# Designing a nanobody against primosomal replication protein N

Target, primosomal replication protein N from Alcanivoracaceae: MSTQQNCCVLTGQIAEIEPVRYTPAGVPRLRVWLEHRSRQEEAGTPREVHARLAVILAGTLTDSASGLNVGDQVRVEGFISRAGLKGDAKDRLQLHAQSLSRLD

Starting nanobody, numbered sequentially along the chain: QVQLQESGGGLVQAGGSLRLSCAASGTDISGATLGWYRQAPGKERELVAGIDPEDNTYYADSVKSRFTISRDNAKNTVYLQMNSLKPEDTAVYYCAARIIRGRLGKYWGQGTQVTVSS

The two are predicted to dock like this:
Amino acid sequence: MSTQQNCCVLTGQIAEIEPVRYTPAGVPRLRVWLEHRSRQEEAGTPREVHARLAVILAGTLTDSASGLNVGDQVRVEGFISRAGLKGDAKDRLQLHAQSLSRLD
Amino acid sequence: QVQLQESGGGLVQAGGSLRLSCAASGTDISGATLGWYRQAPGKERELVAGIDPEDNTYYADSVKSRFTISRDNAKNTVYLQMNSLKPEDTAVYYCAARIIRGRLGKYWGQGTQVTVSS
Repeated sequence: MSTQQNCCVLTGQIAEIEPVRYTPAGVPRLRVWLEHRSRQEEAGTPREVHARLAVILAGTLTDSASGLNVGDQVRVEGFISRAGLKGDAKDRLQLHAQSLSRLD
Repeated sequence: QVQLQESGGGLVQAGGSLRLSCAASGTDISGATLGWYRQAPGKERELVAGIDPEDNTYYADSVKSRFTISRDNAKNTVYLQMNSLKPEDTAVYYCAARIIRGRLGKYWGQGTQVTVSS
């Protein structure tokens, strides 16, 4: 039995919004692409960090995300999962949002 | 300005059929994810059928095999064919579209009444 934790917080700019799709259970799902840029410290040395990550919104989050624009700055909290079970998707990670808020 | 207008509702006897139409204006539905929702008195609005831009469909268990969602991109219209209607299908039916035009939008029609008499 596992008690592992999985928490991720990421801020970035919405680069792309894909069409909403329905799961077999009728739950709306939405994939957006988040581009993150920051300056971090690694082993005492400043480093420029660029990341592009798929963010998955599901259910009522797809409704509260109405009005989201490409170019918006957002904060996403959620958990990391692989993108799929097959091919390259099993080696890629994505962020499943539990919350998304716009930054001003 | 995106607008959705439902039509085709009415009164029908149990076992009968109706075809609902939802005409869109102000946008092209070819890239949209479309759904038909219904709301009966005292109940929450529920998704009964959906179709995505690749024509993958979803049906609620209560309407599966009796209802068919389709769309005609040339007419900018989405349809709901409702067969073998039952009194429990009585509701206001709403068309909804989720559209991306630089912005993620969700749009609703005004609704059309479907009443199924026993």

All structures and outcomes here are computed predictions about the interface, not measurements.

## CDR3 and CDR1

Q: Suppose someone swaps in L104H. Is that an upgrade for binding?

A: No, a predicted downgrade. The binder's CDR3 residue 104 keeps its backbone hydrogen bonds to target Gly67 and Leu68, but its side chain moves from target Ala65 to Val20 and Leu30. These greasy neighbours probably suit polar histidine less than leucine.

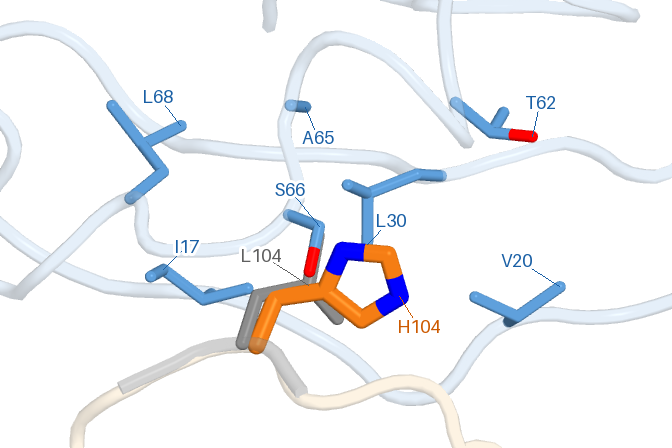
L104H near target Val20, Leu30 and Ala65, with the old side chain gray, the new one orange and target residues blue. Each close-up shows one of several predicted models, with close polar atoms joined by dashes; the text follows the consensus of the predictions, so the two can differ.

Q: True or false: T33M with K106Y makes a weaker binder.

A: True, it is predicted to be far weaker. In the parent, CDR1's Thr33 hydrogen-bonds to the backbone of target Val20, and CDR3's Lys106 forms a salt bridge with target Asp63. Methionine lacks threonine's hydroxyl, but this candidate has no reliable pose in which to trace either mutation.

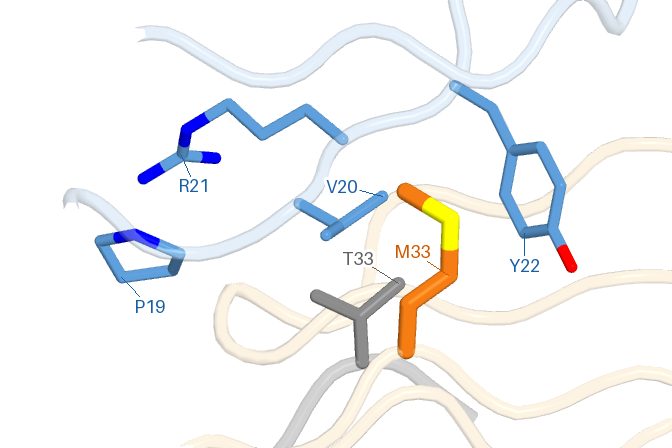
T33M beside target Val20 and Tyr22.

Q: Is binding gained or reduced with G102Q?

A: Reduced, in the prediction. CDR3's Gly102 makes a backbone hydrogen bond with target Val70. Glutamine loses it and only grazes target Asn69, perhaps because the loop sits best with flexible glycine.

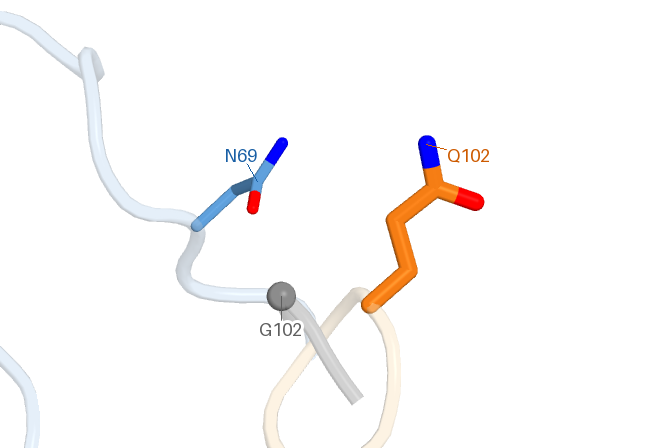
G102Q beside target Asn69.

Q: Should I100V with K106Y be avoided?

A: No, the pair boosts predicted binding and becomes the parent. In CDR3, the smaller Val100 stays against target Ile17 but releases Glu18, while Tyr106 rests on target Asp63 in place of the salt bridge. The backbone of binder Leu34 also gains a hydrogen bond to target Tyr22. Neither mutation can be credited alone.

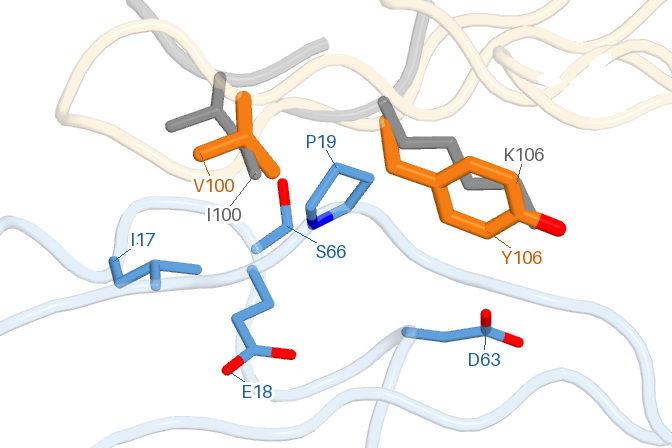
I100V and K106Y with target Ile17, Glu18 and Asp63.

## CDR2 and target Arg21

Q: Where does the candidate with D52T and E54L stand relative to the parent?

A: Behind it in predicted binding. The binder's Asp52 and Glu54 both form salt bridges with target Arg21. With both charges gone, the nanobody docks differently, with Thr52 against target Glu16 and Leu54 brushing Ala15. The acids may help set its orientation.

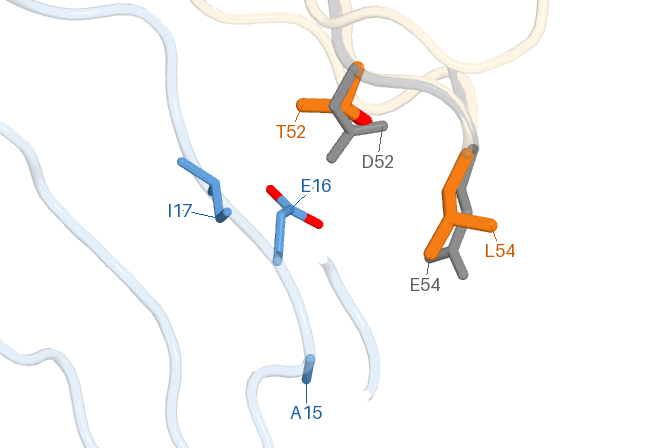
D52T and E54L near target Ala15, Glu16 and Ile17, with the old binder overlaid on the new pose.

## Around target Asp63

Q: True or false: relative to the parent, R103Y with Y106H favors binding.

A: False, the pair is predicted to disfavor it. CDR3's Arg103 lies against target Gly67 and Asn69, whereas tyrosine keeps only Asn69. Binder His106 adds a hydrogen bond to target Asp63, but an extra polar contact does not guarantee a better candidate.

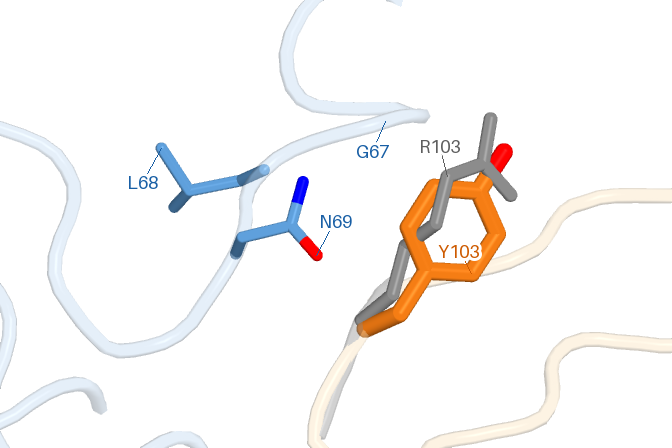
R103Y beside target Gly67, Leu68 and Asn69.

Q: Suppose G35V and Y106R go in together. Is that an upgrade?

A: No, a computed downgrade. Binder Arg106 restores a salt bridge with target Asp63, and CDR1's Val35 presses on target Tyr22, which glycine scarcely reaches. However, binder Leu34 loses its hydrogen bond to that tyrosine, and binder Arg98 leaves target Pro28. Valine may crowd this spot, though its effect is not isolated.

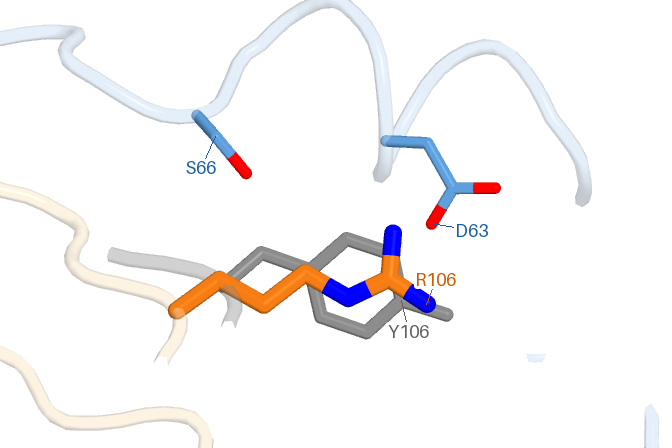
Y106R beside target Asp63 and Ser66.

Q: True or false: Y106L makes a weaker binder.

A: False, predicted binding is stronger, and this becomes the parent. Binder Leu106 still rests on target Asp63, and its backbone now hydrogen-bonds to target Ser66. Binder Leu104 gains contact with target Leu30, although binder Arg98 loses its hydrogen bond to target Thr62. Leucine's smaller bulk may let the loop settle more snugly.

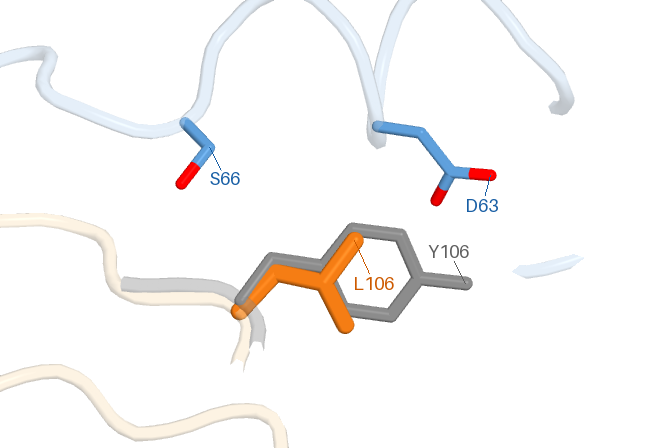
Y106L beside target Asp63 and Ser66.

## The target's 22–26 stretch

Q: Is binding gained or reduced with I51F and Y58G?

A: Sharply reduced, as modelled. In CDR2, residue 51 hardly reaches target Tyr22 before or after. Binder Tyr58, however, covers target Pro24, Ala25 and Gly26, and glycine only skims that stretch. New hydrogen bonds form to target Tyr22 and Pro24 while others break. Losing the ring is the likelier cause, though the mutations come together.

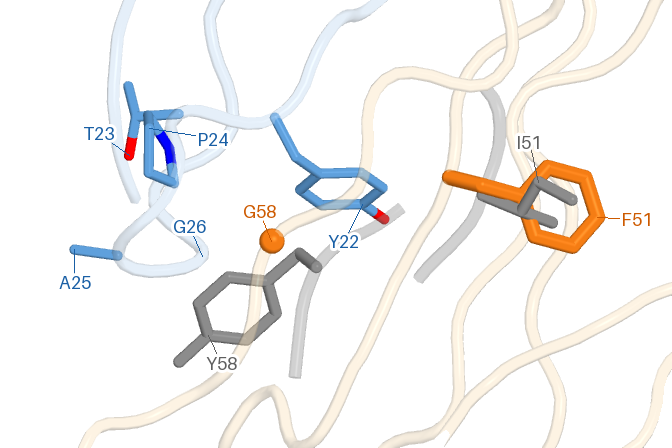
Y58G and I51F with target residues Tyr22 through Gly26.

## CDR3 and its CDR2 neighbours

Q: Should R103V with L106Y be avoided?

A: Yes, predicted binding drops steeply. Binder Val103 still touches target Gly67 and Asn69, and binder Tyr106 keeps leucine's contacts with target Asp63 and Ser66, so the contacts do not explain the drop. Tyrosine has already trailed leucine here, and losing arginine may add to the cost.

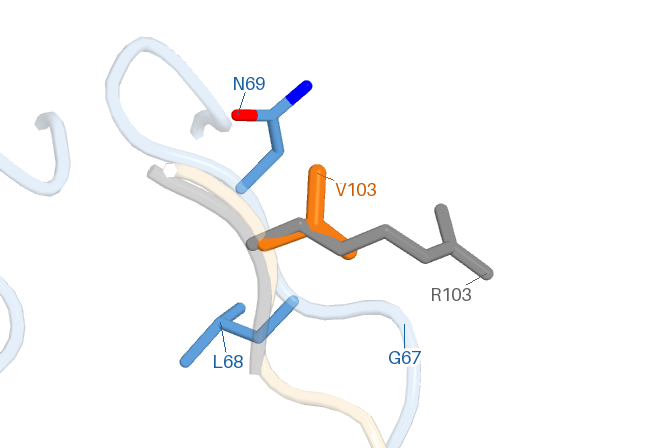
R103V beside target Gly67, Leu68 and Asn69.

Q: Where does the candidate with E54D and R98Y stand relative to the parent?

A: Ahead in predicted binding, so it becomes the parent. The binder's shorter Asp54 keeps the salt bridge with target Arg21. CDR3's Tyr98 keeps arginine's contacts with target Val20 and Pro28, and trades the salt bridge with target Asp63 for packing and a hydrogen bond. A ring tipped with a hydroxyl plausibly suits this mixed surface, but either mutation could supply the gain.

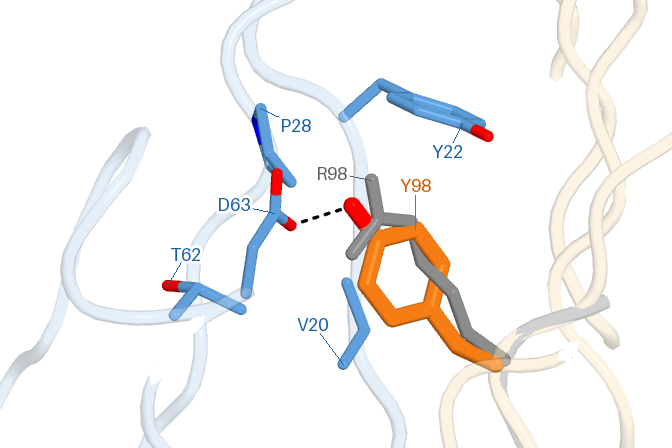
R98Y among target Val20, Pro28 and Asp63.

Q: True or false: relative to the parent, D52E with Y98S favors binding.

A: False, the prediction strongly disfavors it. Binder Glu52 keeps the salt bridge with target Arg21 and adds a hydrogen bond to the backbone of Tyr22. Binder Ser98 touches only target Val20, giving up Pro28 and Asp63, and binder Leu106 loses its bond to target Ser66. Serine is probably too small, though glutamate may share the blame.

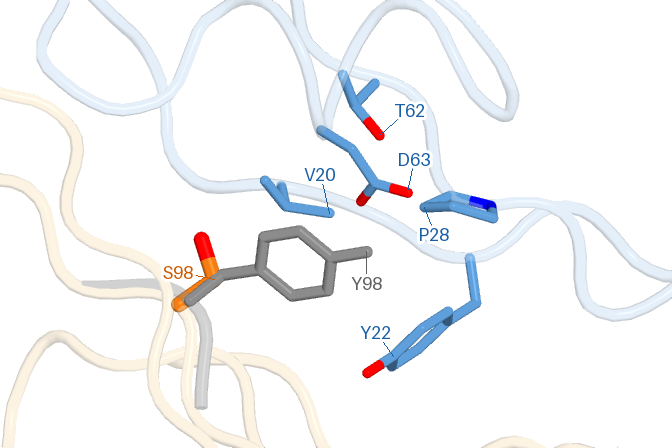
Y98S among target Val20, Pro28 and Asp63.

Q: Suppose someone swaps in P53L and G102H. Is that an upgrade?

A: No, a predicted downgrade. CDR2's Leu53 packs against target Pro19 and Arg21, which proline only brushes, and binder His102 retains the backbone bond to target Val70. The added contacts leave the loss unexplained; proline and glycine may matter for loop shape.

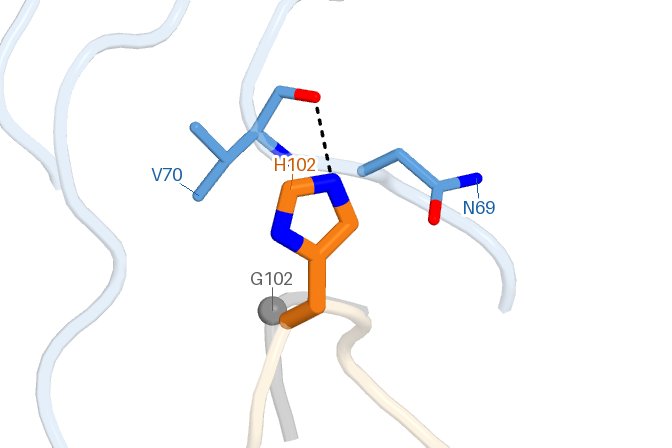
G102H beside target Asn69 and Val70.

## Target Val20, Arg21 and Tyr22

Q: True or false: D54L makes a weaker binder.

A: False, predicted binding barely shifts, and the parent stays. Binder Leu54 lies against target Arg21, and the salt bridges from binder positions 52 and 54 both disappear. Packing against arginine's long side chain may make up for them.

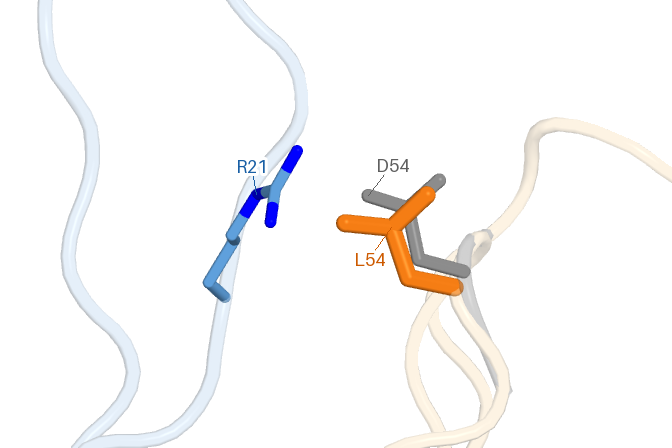
D54L beside target Arg21.

Q: Is binding gained or reduced with T33P?

A: Greatly reduced, by prediction. Binder Pro33 still touches target Val20 but loses threonine's hydrogen bond to it and the packing on target Tyr22. Binder Leu34 also loses its bond to that tyrosine. Proline has neither a hydroxyl nor a backbone NH, and probably disrupts this close fit.

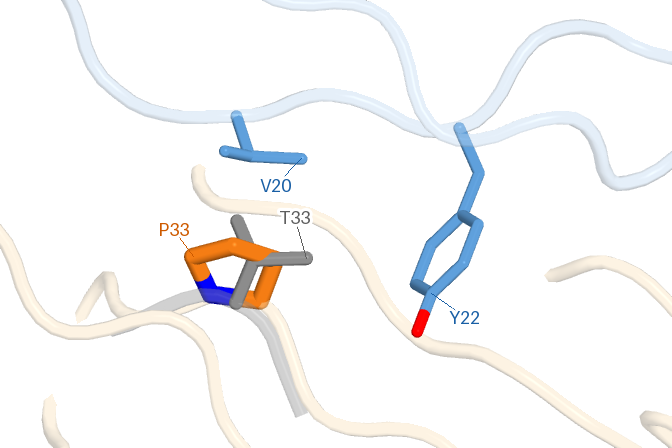
T33P beside target Val20 and Tyr22.

Q: Should G50D with L106T be avoided?

A: Yes, computed binding falls heavily. CDR2's Gly50 only grazes target Tyr22, whereas Asp50 forms a salt bridge with target Arg21 in a changed pose. Binder Thr106 has no lasting target contact, losing Asp63 and Ser66. Either mutation could drive the shift.

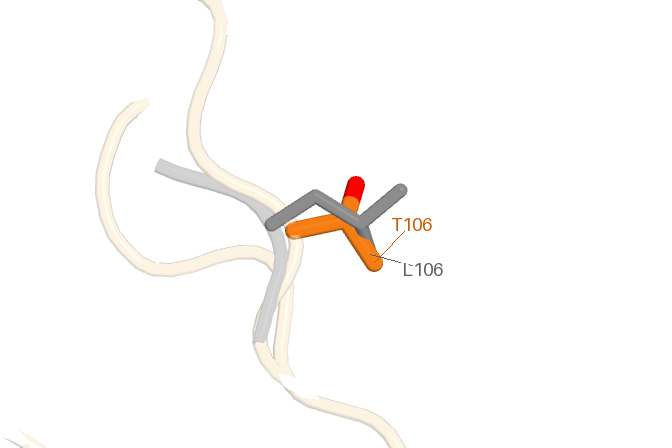
L106T, with the old binder overlaid on the new pose and no target residue close enough to draw.

Q: Where does the candidate with T33I and Y58I stand relative to the parent?

A: Far behind in predicted binding. No dependable pose emerges, so its contacts are unknown. The mutations remove the binder's Thr33 hydroxyl beside target Val20 and its Tyr58 ring over target Pro24 to Gly26, and both losses may contribute.

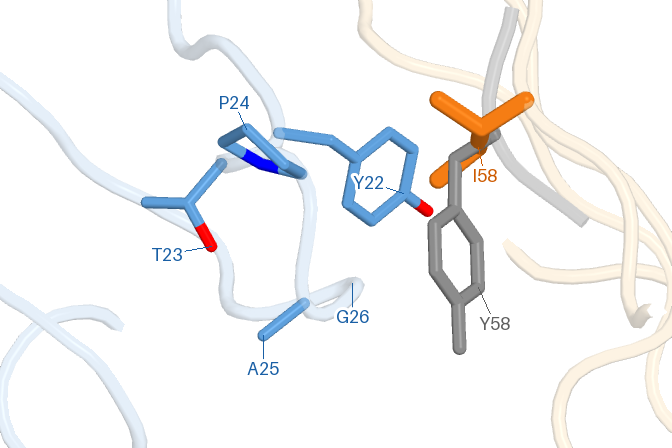
Y58I beside target residues Tyr22 through Gly26.

## What this target wants

The best design carries E54D, R98Y, I100V and K106L. It has a confidently modelled interface and is predicted to bind far better than the start.

Final sequence: QVQLQESGGGLVQAGGSLRLSCAASGTDISGATLGWYRQAPGKERELVAGIDPDDNTYYADSVKSRFTISRDNAKNTVYLQMNSLKPEDTAVYYCAAYIVRGRLGLYWGQGTQVTVSS

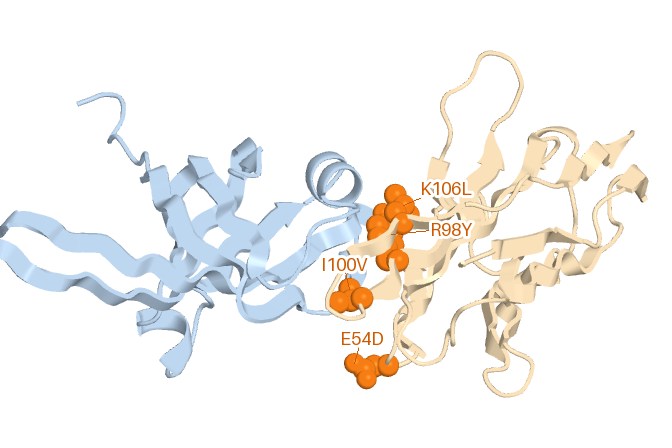
The final complex, with the target pale blue, the binder pale orange and side chains that differ from the start as orange spheres.

Around target Val20 to Gly26, the predictions favor the binder's small, hydroxyl-bearing Thr33, an undisturbed Leu34 backbone and an aromatic Tyr58. Binder Asp52 and Asp54 pair with target Arg21, although leucine serves about as well at 54.

In CDR3, they favor Tyr98 spanning target Val20, Pro28 and Asp63, and compact Val100 against target Ile17, though each arrives with another mutation. Along target Asp63 to Val70, they favor flexible Gly102, long Arg103 and nonpolar leucines at 104 and 106, with backbone hydrogen bonds holding the loop. Target Asp63 does not appear to need a positive partner.

The predictions argue against replacing binder Thr33 or Gly102, putting histidine at 104 and, on evidence from paired mutations, shrinking Tyr58 or Tyr98, replacing Arg103, enlarging Gly35 or Gly50, or removing both CDR2 acids.